Target, TerB (possibly one domain of the full protein): MLGKLKQKLEGSMNRFKGKTDFLEAVCAAAALVAAADGEIEDAEIKATIQGISSNPVLAGAFPSRQIEQTLEQMFERTKGRAGRMGLYGEIDDIKDDPEMAETVYLTALDISESDGQIEPEEKAVLEKIAAKLGLNPANYDV
Starting binder, a 66-residue minibinder: SKEEIIKIIKKLKIAIEITIKLIRELQEKAKKSENSKKIKEKIYELGLFLFFLFKKLRRFERRLAQ

Computed backbone of the complex, before any changes:
């Protein structure tokens, strides 16, 4: 269950402090994957936000309330097609920073692999995220 | 059987409630600790597990409705 994100994070926390575009990209990716099957409910969203906001990279770089508020906004944007397109735009915005890009993708992987299996809807979202970031899923055993 | 699926759903709902309670307790502990890094890592791991439990619950609820 320990995610690939933890293995990569040891040296990265300080460089992300104050980088709001990075926070938005991570939260967008997390929301897209978590909501991929279209059936996530508000109680589940709230509980998921509580866990994701303690992500070590985010918790070390941003205030807890800022992480939670950003996640809430991103989850709301998953409910419509235009909102989801905008979330992929948030991810695209940081594609030129390789460490940010990899961290965004690894966060999405952690969420999708929570039960050891990636659902088809989650896989489709992960493929779009990887494409936006210029990453090859095969390099992450996906 | 539908009876077996109902039992599994009940167990999943109990596990979800317990996991939410653990997260809340760890969040309070993290507020009191000057070195909360490991506590926050545990909260994150429980959050991923909680998401897994919700996914399993949705799958079994769908099977019950068939």
């Amino acid at each position: 269950m320990l995610g690939k994100l933890k293995q990569k994070l040891e040296g990265s926390m300080n460089r992300f402090k104050g980088k709001t575009d990075f926070l938005e990209a991570v939260c967008a990716a997390a929301a897209l994957v978590a909501a991929a099957d279209g059936e996530i409910e508000d109680a589940e969203i709230k509980a998921t936000i509580q866990g994701i906001s303690s992500n070590p990279v985010l918790a070390g770089a941003f205030p807890s309330r800022q992480i939670e508020q950003t996640l809430e906004q991103m989850f709301e944007r998953t409910k419509g097609r235009a909102g989801r397109m905008g979330l992929y735009g948030e991810i695209d915005d940081i594609k030129d920073d390789p460490e940010m890009a990899e961290t965004v993708y690894l966060t999405a992987l952690d969420i999708s692999e929570s039960d050891g299996q990636i659902e088809p809807e989650e896989k489709a979202v992960l493929e779009k995220i990887a494409a936006k970031l210029g990453l090859n899923p095969a390099n992450y055993d996906v | 059987s539908k009876e077996e699926i109902i039992k599994i759903i009940k167990k999943l709902k109990i596990a979800i409630e317990i996991t939410i309670k653990l997260i809340r307790e760890l969040q309070e502990k993290a507020k009191k600790s000057e070195n909360s890094k490991k506590i926050k890592e545990k909260i994150y791991e429980l959050g991923l597990f909680l998401f897994f439990l919700f996914k399993k619950l949705r799958r079994f609820e769908r099977r019950l409705a068939q």

The binder meets TerB mainly through its second helix, with its first helix alongside. The target's surface there is mixed. Ala43, Ala47, Ile52, Pro56 and Ile111 offer nonpolar patches, while Asp37, Glu39, Glu41, Glu44, Asp115, Glu119, Glu121 and Glu122 make much of the rest acidic. Lys6 and Lys46 add some positive charge. In the starting design, binder Tyr44, Leu48, Leu50 and Phe51 cover nonpolar ground, and binder Lys55, Arg58, Arg59 and Arg62 face the acids.

Every structure and binding effect described here is computed, not measured, so whether any of these designs really binds is unknown. Each variant is compared with the baseline, the best design so far. Only a variant predicted to bind better replaces it, and then all its substitutions carry forward.

## Variant 1: positions 40, 44 and 48

Assess whether Lys40→Ile, Tyr44→Ala and Leu48→Gly, all on helix 2, damage binding to the target.

Result: They do; binding is predicted to suffer plainly, and the baseline stays. In the baseline, Tyr44 packs against the target's Ile52, Ser54, Asn55 and Pro56 and hydrogen-bonds to Asp110, while Leu48 covers Asp110 and Ile111. Lys40 is peripheral. The variant's pose is too uncertain to show new contacts. A likely reason is lost size, since alanine and glycine can fill little of that space.

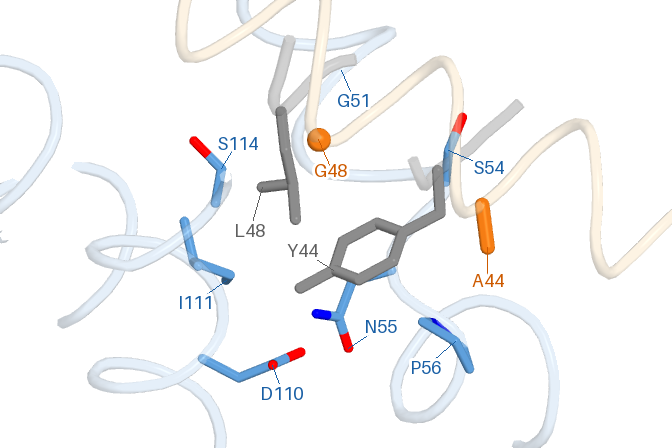
Close-up of Tyr44→Ala and Leu48→Gly, old side chains gray, new ones orange and target residues blue, including Ile52, Pro56 and Asp110. Here and below, any dashes link polar atoms that lie close in one sampled model; the text follows the consensus of the predictions, so the two can differ.

## Variant 2: positions 27, 41 and 52

Would you be so kind as to tell me whether the variant with Gln27→Met on helix 1 and Glu41→Ala and Phe52→Val on helix 2 binds more tightly or more loosely than the baseline?

Result: Neither; it is predicted to bind about as well, so the baseline stays. Met27 trades a hydrogen bond to the target's Gln50 for packing on it. Ala41 gives up a salt bridge with Lys6 and most of the contact with Pro56. Val52 still packs on Ser114 and Asp115. Perhaps the kept nonpolar contact at 52 helps offset the loss at 41, but the trio is not separated.

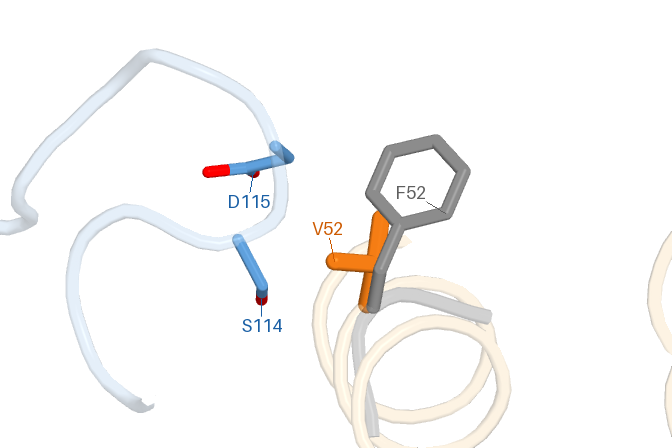
Close-up of Phe52→Val beside the target's Ser114 and Asp115.

## Variant 3: positions 41, 43 and 59

Choose one label for Glu41→Arg, Ile43→Phe and Arg59→Ser on helix 2: beneficial, detrimental or neutral.

Result: Detrimental; binding is predicted to be far weaker, and the baseline stays. Before the change, binder Glu41 pairs with the target's Lys6, Ile43 packs on Ser54, and Arg59 pairs with Glu119. No reliable new contacts can be read. Charge offers a plausible reason: Arg41 would bring a positive charge towards the positive Lys6.

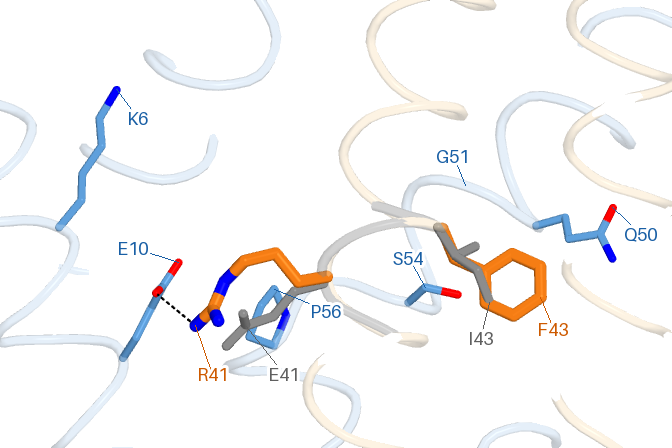
Close-up of Ile43→Phe and Glu41→Arg with the target's Lys6, Ser54 and Pro56.

## Variant 4: positions 44, 48 and 50

Does combining Tyr44→Met, Leu48→Val and Leu50→Tyr on helix 2 make this binder a better binder?

Result: No, a much worse one by prediction, and the baseline stays. Tyr44 and Leu48 have the contacts described under variant 1, and Leu50 packs on the target's Ala47. The new arrangement is not settled enough to interpret. Methionine has neither an aromatic ring nor a hydroxyl, so it probably cannot replace both the packing and the hydrogen bond of Tyr44.

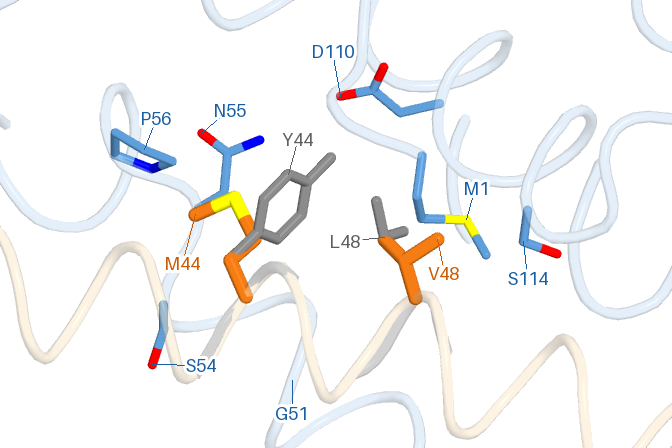
Close-up of Tyr44→Met and Leu48→Val, the variant laid onto the earlier design's pose, with the target's Asn55, Pro56 and Asp110.

## Variant 5: positions 41, 54 and 59

Is the set Glu41→Leu, Phe54→Ser and Arg59→Lys, all on helix 2, likely to be harmful to binding?

Result: Yes, likely harmful; the prediction is plainly worse, and the baseline stays. The substitutions affect binder Glu41's salt bridge with Lys6, Phe54's packing on the target's Glu44, and Arg59's salt bridge with Glu119. The modelled pose is too doubtful to show what replaces them. Lysine keeps the positive charge at 59, and losing the charge at 41 was tolerated in variant 2, so the contacts do not explain this result.

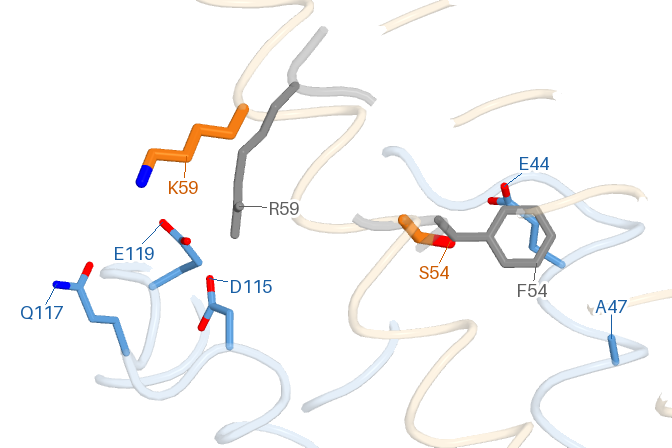
Close-up of Arg59→Lys and Phe54→Ser with the target's Glu44, Asp115 and Glu119.

## Variant 6: positions 37, 48 and 54

True or false: Lys37→Met, Leu48→Tyr and Phe54→Arg on helix 2 strengthen binding to the target.

Result: False; predicted binding is essentially unchanged, and the baseline stays. Position 37 is marginal before and after. Tyr48 leaves Asp110 and Ile111 for Met1 and Ser114, and its side chain hydrogen-bonds to the backbone of Glu113. Arg54 gains a salt bridge with the target's Glu44, as opposite charges would allow. Elsewhere, Tyr44 loses its hydrogen bond to Asp110, which may cancel the gain.

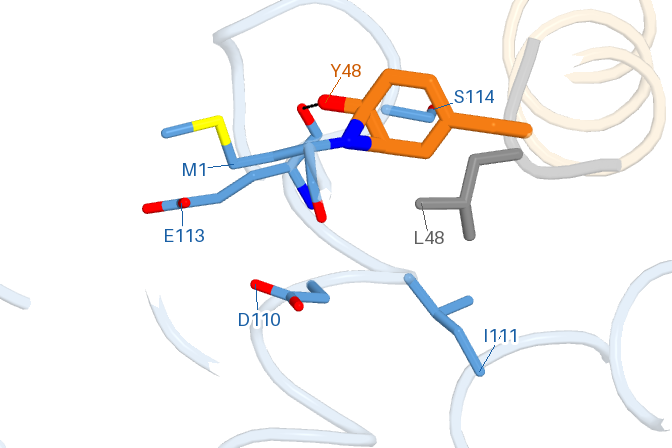
Close-up of Leu48→Tyr with the target's Met1, Ile111, Glu113 and Ser114.

## Variant 7: positions 41, 55 and 58

Assess whether Glu41→Gln, Lys55→His and Arg58→Leu on helix 2 damage binding to the target.

Result: They do; binding is predicted to suffer badly, and the baseline stays. All three positions hold salt bridges in the baseline: binder Glu41 with Lys6, Lys55 with Asp115 and Glu122, and Arg58 with Asp37 and Glu44. The variant gives no dependable picture of their replacements. Uncharged Leu58 cannot pair with those acids, which probably contributes.

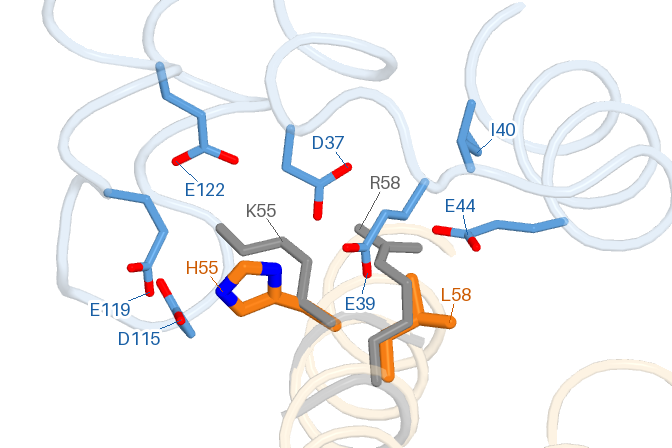
Close-up of Lys55→His and Arg58→Leu, the variant laid onto the earlier design's pose, with the target's Asp37, Glu44, Asp115 and Glu122.

## Variant 8: positions 27, 51 and 52

Would you kindly say whether Gln27→Glu on helix 1, with Phe51→Leu and Phe52→Leu on helix 2, gives tighter or looser binding than the baseline?

Result: Neither; binding is predicted to be about the same, and the baseline stays. Glu27 loses the hydrogen bond to the target's Gln50. Leu51 still packs on Ile111, exchanging Ala34 for Thr48, and Leu52 keeps Asp115 but not Ser114. Leucine is also nonpolar, which may be why these contacts largely survive.

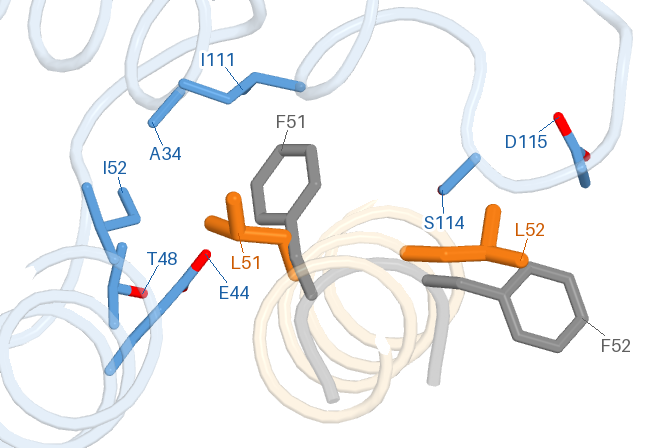
Close-up of Phe51→Leu and Phe52→Leu with the target's Thr48, Ile111, Ser114 and Asp115.

## Variant 9: positions 23, 48 and 49

Choose one label for Ile23→Val on helix 1 with Leu48→Tyr and Phe49→Tyr on helix 2: beneficial, detrimental or neutral.

Result: Detrimental; the prediction is plainly worse, and the baseline stays. Ile23 only grazes the target's Gln50, Leu48 packs on Asp110 and Ile111, and Phe49 has no lasting target contact. The new pose is unreliable. Tyr48 was tolerated in variant 6, so the contacts leave the cause open.

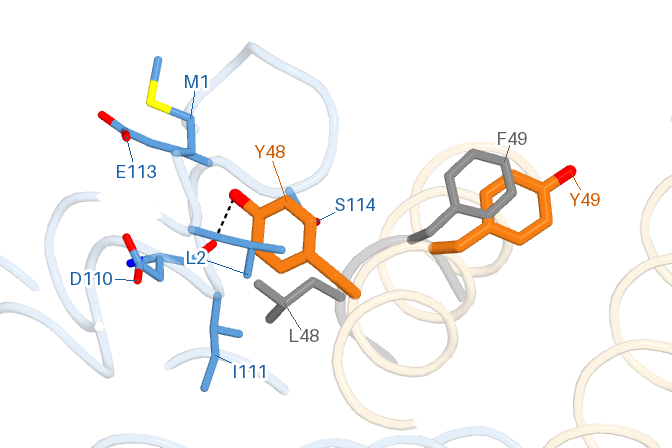
Close-up of Leu48→Tyr and Phe49→Tyr with the target's Met1, Asp110, Ile111 and Ser114.

## Variant 10: positions 54, 59 and 62

Does the set Phe54→Ala, Arg59→Lys and Arg62→Lys on helix 2 make this binder a better binder?

Result: Yes, it does, by a large predicted margin, and this variant becomes the baseline. Ala54 still packs on the target's Glu44. Lys59 keeps Glu119 and adds a salt bridge with Asp115, while Lys62 switches from Glu39 to Asp37. The pose shifts: helix 1 gains packing through Ile16 on Ala47 and Ile20 on Lys46 and Gln50, while Tyr44 and Leu48 lose some. Both lysines retain a positive charge suited to the acids, but the contacts do not show which substitution drives the gain.

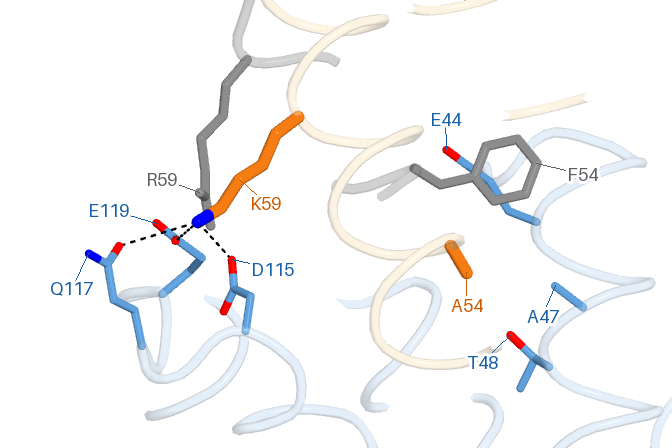
Close-up of Arg59→Lys and Phe54→Ala with the target's Glu44, Asp115 and Glu119.

## Variant 11: positions 13, 52 and 61

Is the set Lys13→Arg on helix 1, with Phe52→Tyr and Glu61→Arg on helix 2, likely to be harmful to binding?

Result: No, likely beneficial; predicted binding is plainly better, and this variant becomes the baseline. Arg13 moves from packing on Ala43 to a salt bridge with the target's Glu41. Tyr52 keeps Ser114 and Asp115. Binder Glu61 sat near the target's Glu41 and Glu44, like charges together; Arg61 forms salt bridges with both, and its side chain hydrogen-bonds to the backbone of Glu39. That charge reversal is a likely contributor, though the three changes came together.

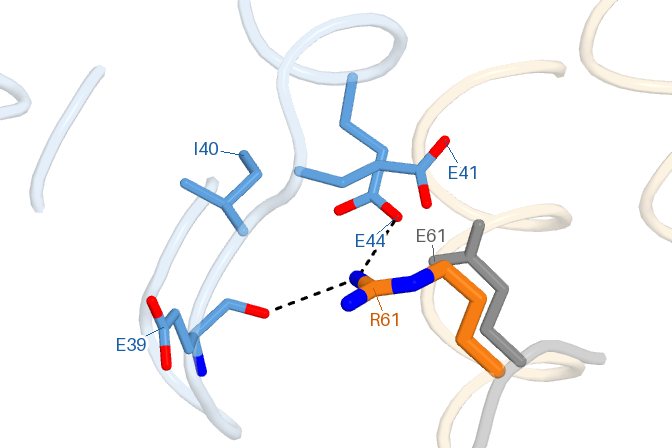
Close-up of Glu61→Arg with the target's Glu39, Ile40, Glu41 and Glu44.

## Variant 12: positions 51, 59 and 62

True or false: Phe51→Arg, Lys59→Leu and Lys62→Gly on helix 2 strengthen binding to the target.

Result: False; binding is predicted to get much weaker, and the baseline stays. Phe51 packs on Thr48, Gly51, Ile52, Asp110 and Ile111, and its backbone hydrogen-bonds to Ser114. Arg51 keeps only faint contacts. Leu59 and Gly62 lose the salt bridges made by the lysines, with Asp115 and Glu119 and with Glu121. A charged side chain probably suits the largely nonpolar setting at 51 poorly.

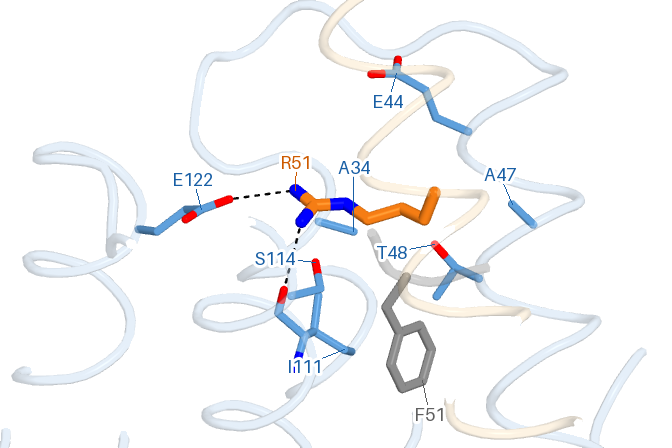
Close-up of Phe51→Arg with the target's Ala34, Thr48, Ile111 and Ser114.

## Variant 13: positions 23, 47 and 50

Assess whether Ile23→Val on helix 1, with Gly47→Leu and Leu50→Phe on helix 2, damages binding to the target.

Result: It does; binding is predicted to suffer severely, and the baseline stays. Ile23 packs on Gln50, Gly47 lies near the target's Gly51 and Ser54, and Leu50 packs on Ala47 and Gln50. What follows cannot be read with confidence. Added bulk at 47 and 50 may crowd this close-fitting region.

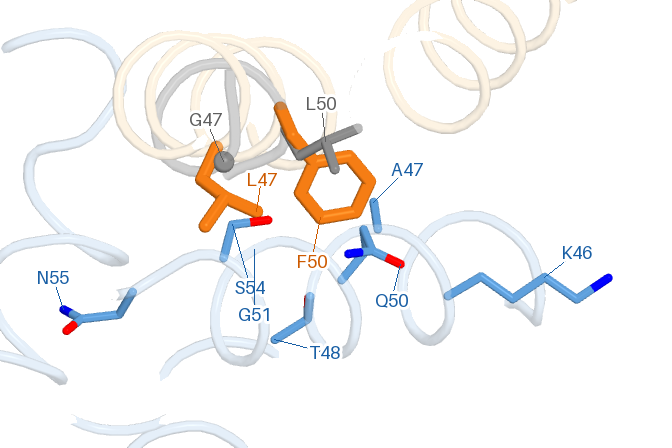
Close-up of Leu50→Phe and Gly47→Leu, the variant laid onto the earlier design's pose, with the target's Ala47, Gln50, Gly51 and Ser54.

## Variant 14: positions 27, 52 and 61

Could you tell me whether Gln27→Leu on helix 1, with Tyr52→Phe and Arg61→Gln on helix 2, makes binding tighter or looser than in the baseline?

Result: Much looser, unfortunately, by prediction; the baseline stays. Leu27 gains packing on Gln50, and Phe52 keeps Asp115 but loses Ser114. Gln61 retains only a faint contact with the target's Glu41, and the pose shifts. Glutamine has no charge to pair with Glu41 and Glu44, a probable part of the loss.

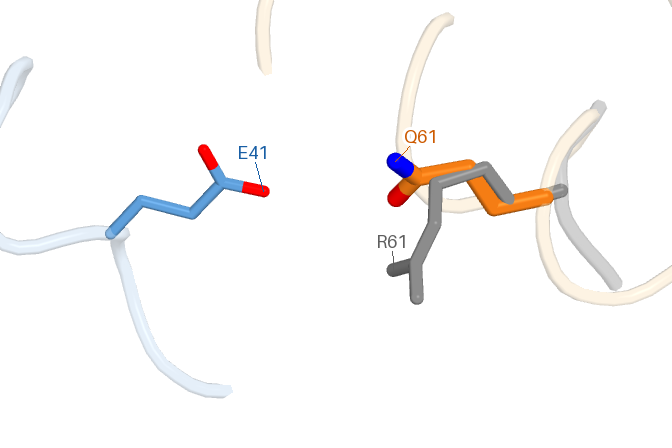
Close-up of Arg61→Gln, the old binder laid onto the new pose, with the target's Glu41.

## Variant 15: positions 16, 23 and 51

Choose one label for Ile16→Leu and Ile23→Leu on helix 1 with Phe51→Leu on helix 2: beneficial, detrimental or neutral.

Result: Detrimental; predicted binding is far weaker, and the baseline stays. Leu16 still packs on Ala43 and Ala47, but Leu23 has only weak contact with Gln50 and Ser54. Leu51 keeps Thr48, Gly51, Ile111 and its backbone hydrogen bond to Ser114, losing Ile52 and Asp110. These modest losses do not account for so large a drop.

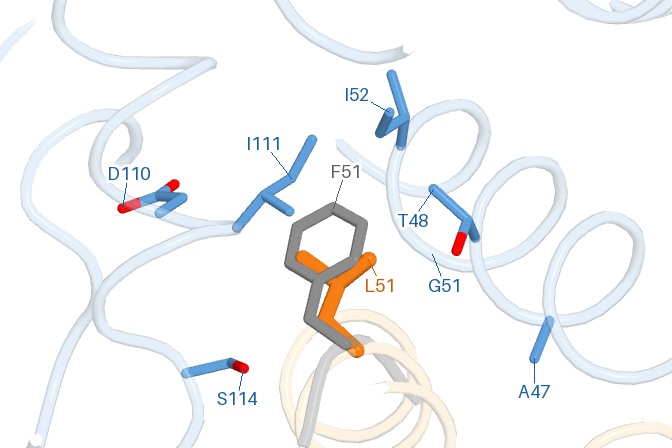
Close-up of Phe51→Leu with the target's Thr48, Ile52, Asp110 and Ile111.

## Variant 16: positions 58, 59 and 62

Does combining Arg58→Asp, Lys59→Phe and Lys62→Met on helix 2 make this binder a better binder?

Result: No, a far worse one by prediction, and the baseline stays. Arg58 packs on Asp37 and Glu44, forms a salt bridge with Asp37, and uses its side chain to hydrogen-bond to the backbone of Glu39. Lys59 pairs with Asp115 and Glu119, and Lys62 with Glu121. The variant's own contacts are unclear. Three positive charges disappear beside acids, and Asp58 would likely add repulsion.

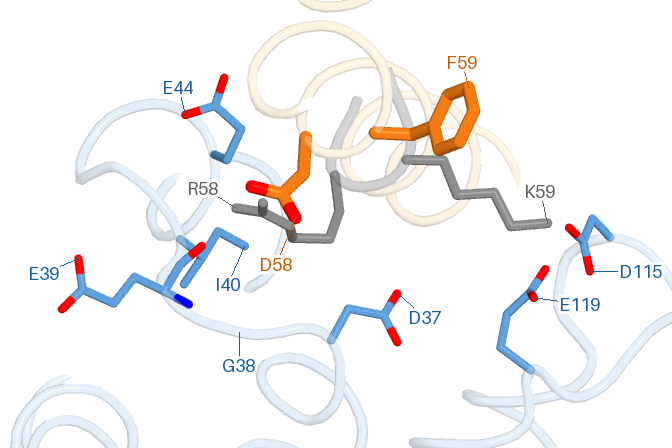
Close-up of Arg58→Asp and Lys59→Phe with the target's Asp37, Glu44, Asp115 and Glu119.

## Variant 17: positions 20, 24 and 61

Is the set Ile20→Thr and Arg24→His on helix 1, with Arg61→Glu on helix 2, likely to be harmful to binding?

Result: Yes, likely very harmful, and the baseline stays. Thr20 keeps Gln50 but loses Lys46, while His24 gains a hydrogen bond to Gln50. Glu61 still packs on the target's Glu41 but gives up both salt bridges. It puts a negative charge back beside Glu41 and Glu44, and that repulsion probably weighs against binding.

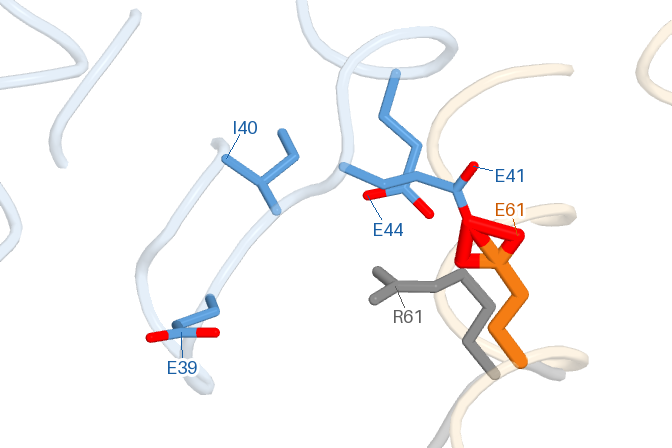
Close-up of Arg61→Glu with the target's Glu39, Ile40, Glu41 and Glu44.

## Variant 18: positions 23, 43 and 51

True or false: Ile23→Tyr on helix 1, with Ile43→Thr and Phe51→Met on helix 2, strengthens binding to the target.

Result: False; binding is predicted to get plainly weaker, and the baseline stays. Tyr23 keeps Gln50 and adds Ser54, whereas Thr43 nearly loses its contact with Ser54. Met51 packs only on Gly51, though its backbone hydrogen bond to Ser114 remains. The narrower coverage by a non-aromatic side chain at 51 may matter, but the trio is not separated.

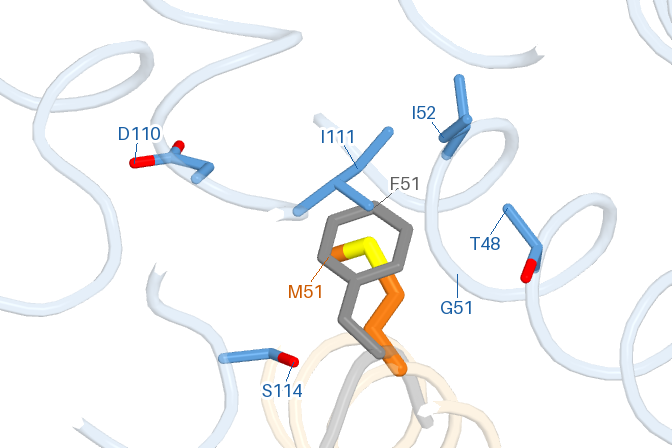
Close-up of Phe51→Met with the target's Thr48, Gly51, Ile52 and Ile111.

## Variant 19: positions 51, 54 and 57

Assess whether Phe51→Ala, Ala54→Glu and Leu57→Tyr on helix 2 damage binding to the target.

Result: They do; binding is predicted to suffer greatly, and the baseline stays. Ala51 has no steady target contact, and Tyr57 loses Leu57's packing on the target's Glu41 and Glu44. Glu54 gains a hydrogen bond to Thr48 but sits close to the like-charged Glu44. The pose shifts too. Alanine is probably too small to cover the surface that Phe51 occupies.

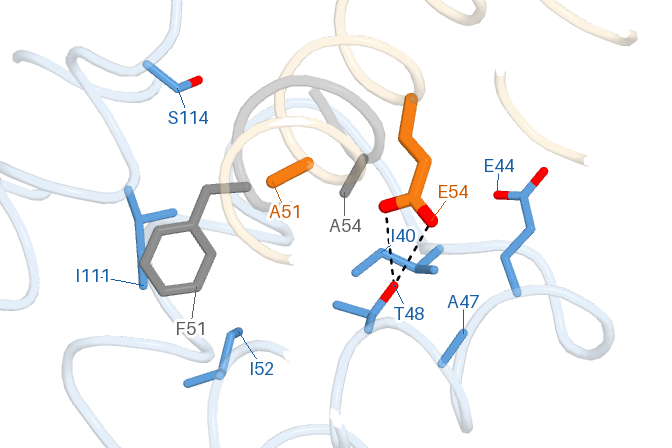
Close-up of Phe51→Ala and Ala54→Glu with the target's Glu44, Thr48, Ile111 and Ser114.

## The best design

The best design overall is the variant 11 baseline, which combines Lys13→Arg, Phe52→Tyr, Phe54→Ala, Arg59→Lys, Glu61→Arg and Arg62→Lys. It is predicted to bind far better than the start, through a confidently modelled interface.

Final binder: SKEEIIKIIKKLRIAIEITIKLIRELQEKAKKSENSKKIKEKIYELGLFLFYLAKKLRKFRKRLAQ

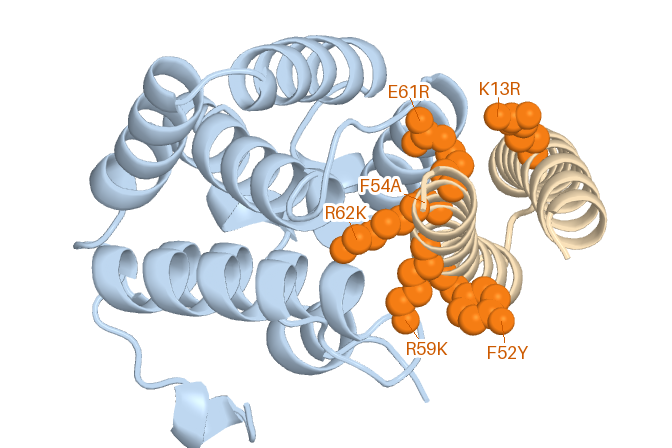
The whole final complex, target pale blue and binder pale orange, with side chains that differ from the start shown as orange spheres.

## What this target wants from a binder

The predictions favor a second helix that is nonpolar where it crosses Ala47, Ile52 and Ile111 and positively charged where it meets the acids. At 51, they favor a broad aromatic side chain. Arginine, alanine and methionine all appear in weaker variants, while leucine has a mixed record. Tyr44 combines packing with hydrogen bonding, and neither replacement tried there did well. Leucine at 48 and 50 is the safer choice, although Tyr48 was tolerated once.

Around the acidic rim, the predictions favor positive side chains at 55, 58, 59, 61 and 62. Arg61 has the clearest pattern: glutamate and glutamine there both accompany large losses. Small Ala54 belongs to the best design, but serine at 54 came with a weaker result and arginine with an unchanged one, so size alone does not settle that position.

On helix 1, Ile16, Ile20 and Ile23 supply supporting nonpolar contacts, and Arg13 adds a salt bridge. What to avoid is negative charge facing the target's acids, lost bulk or added charge at 51, and extra bulk at 47 or 50. Because substitutions were tested in groups, these remain preferences for whole combinations, not proven effects of single residues.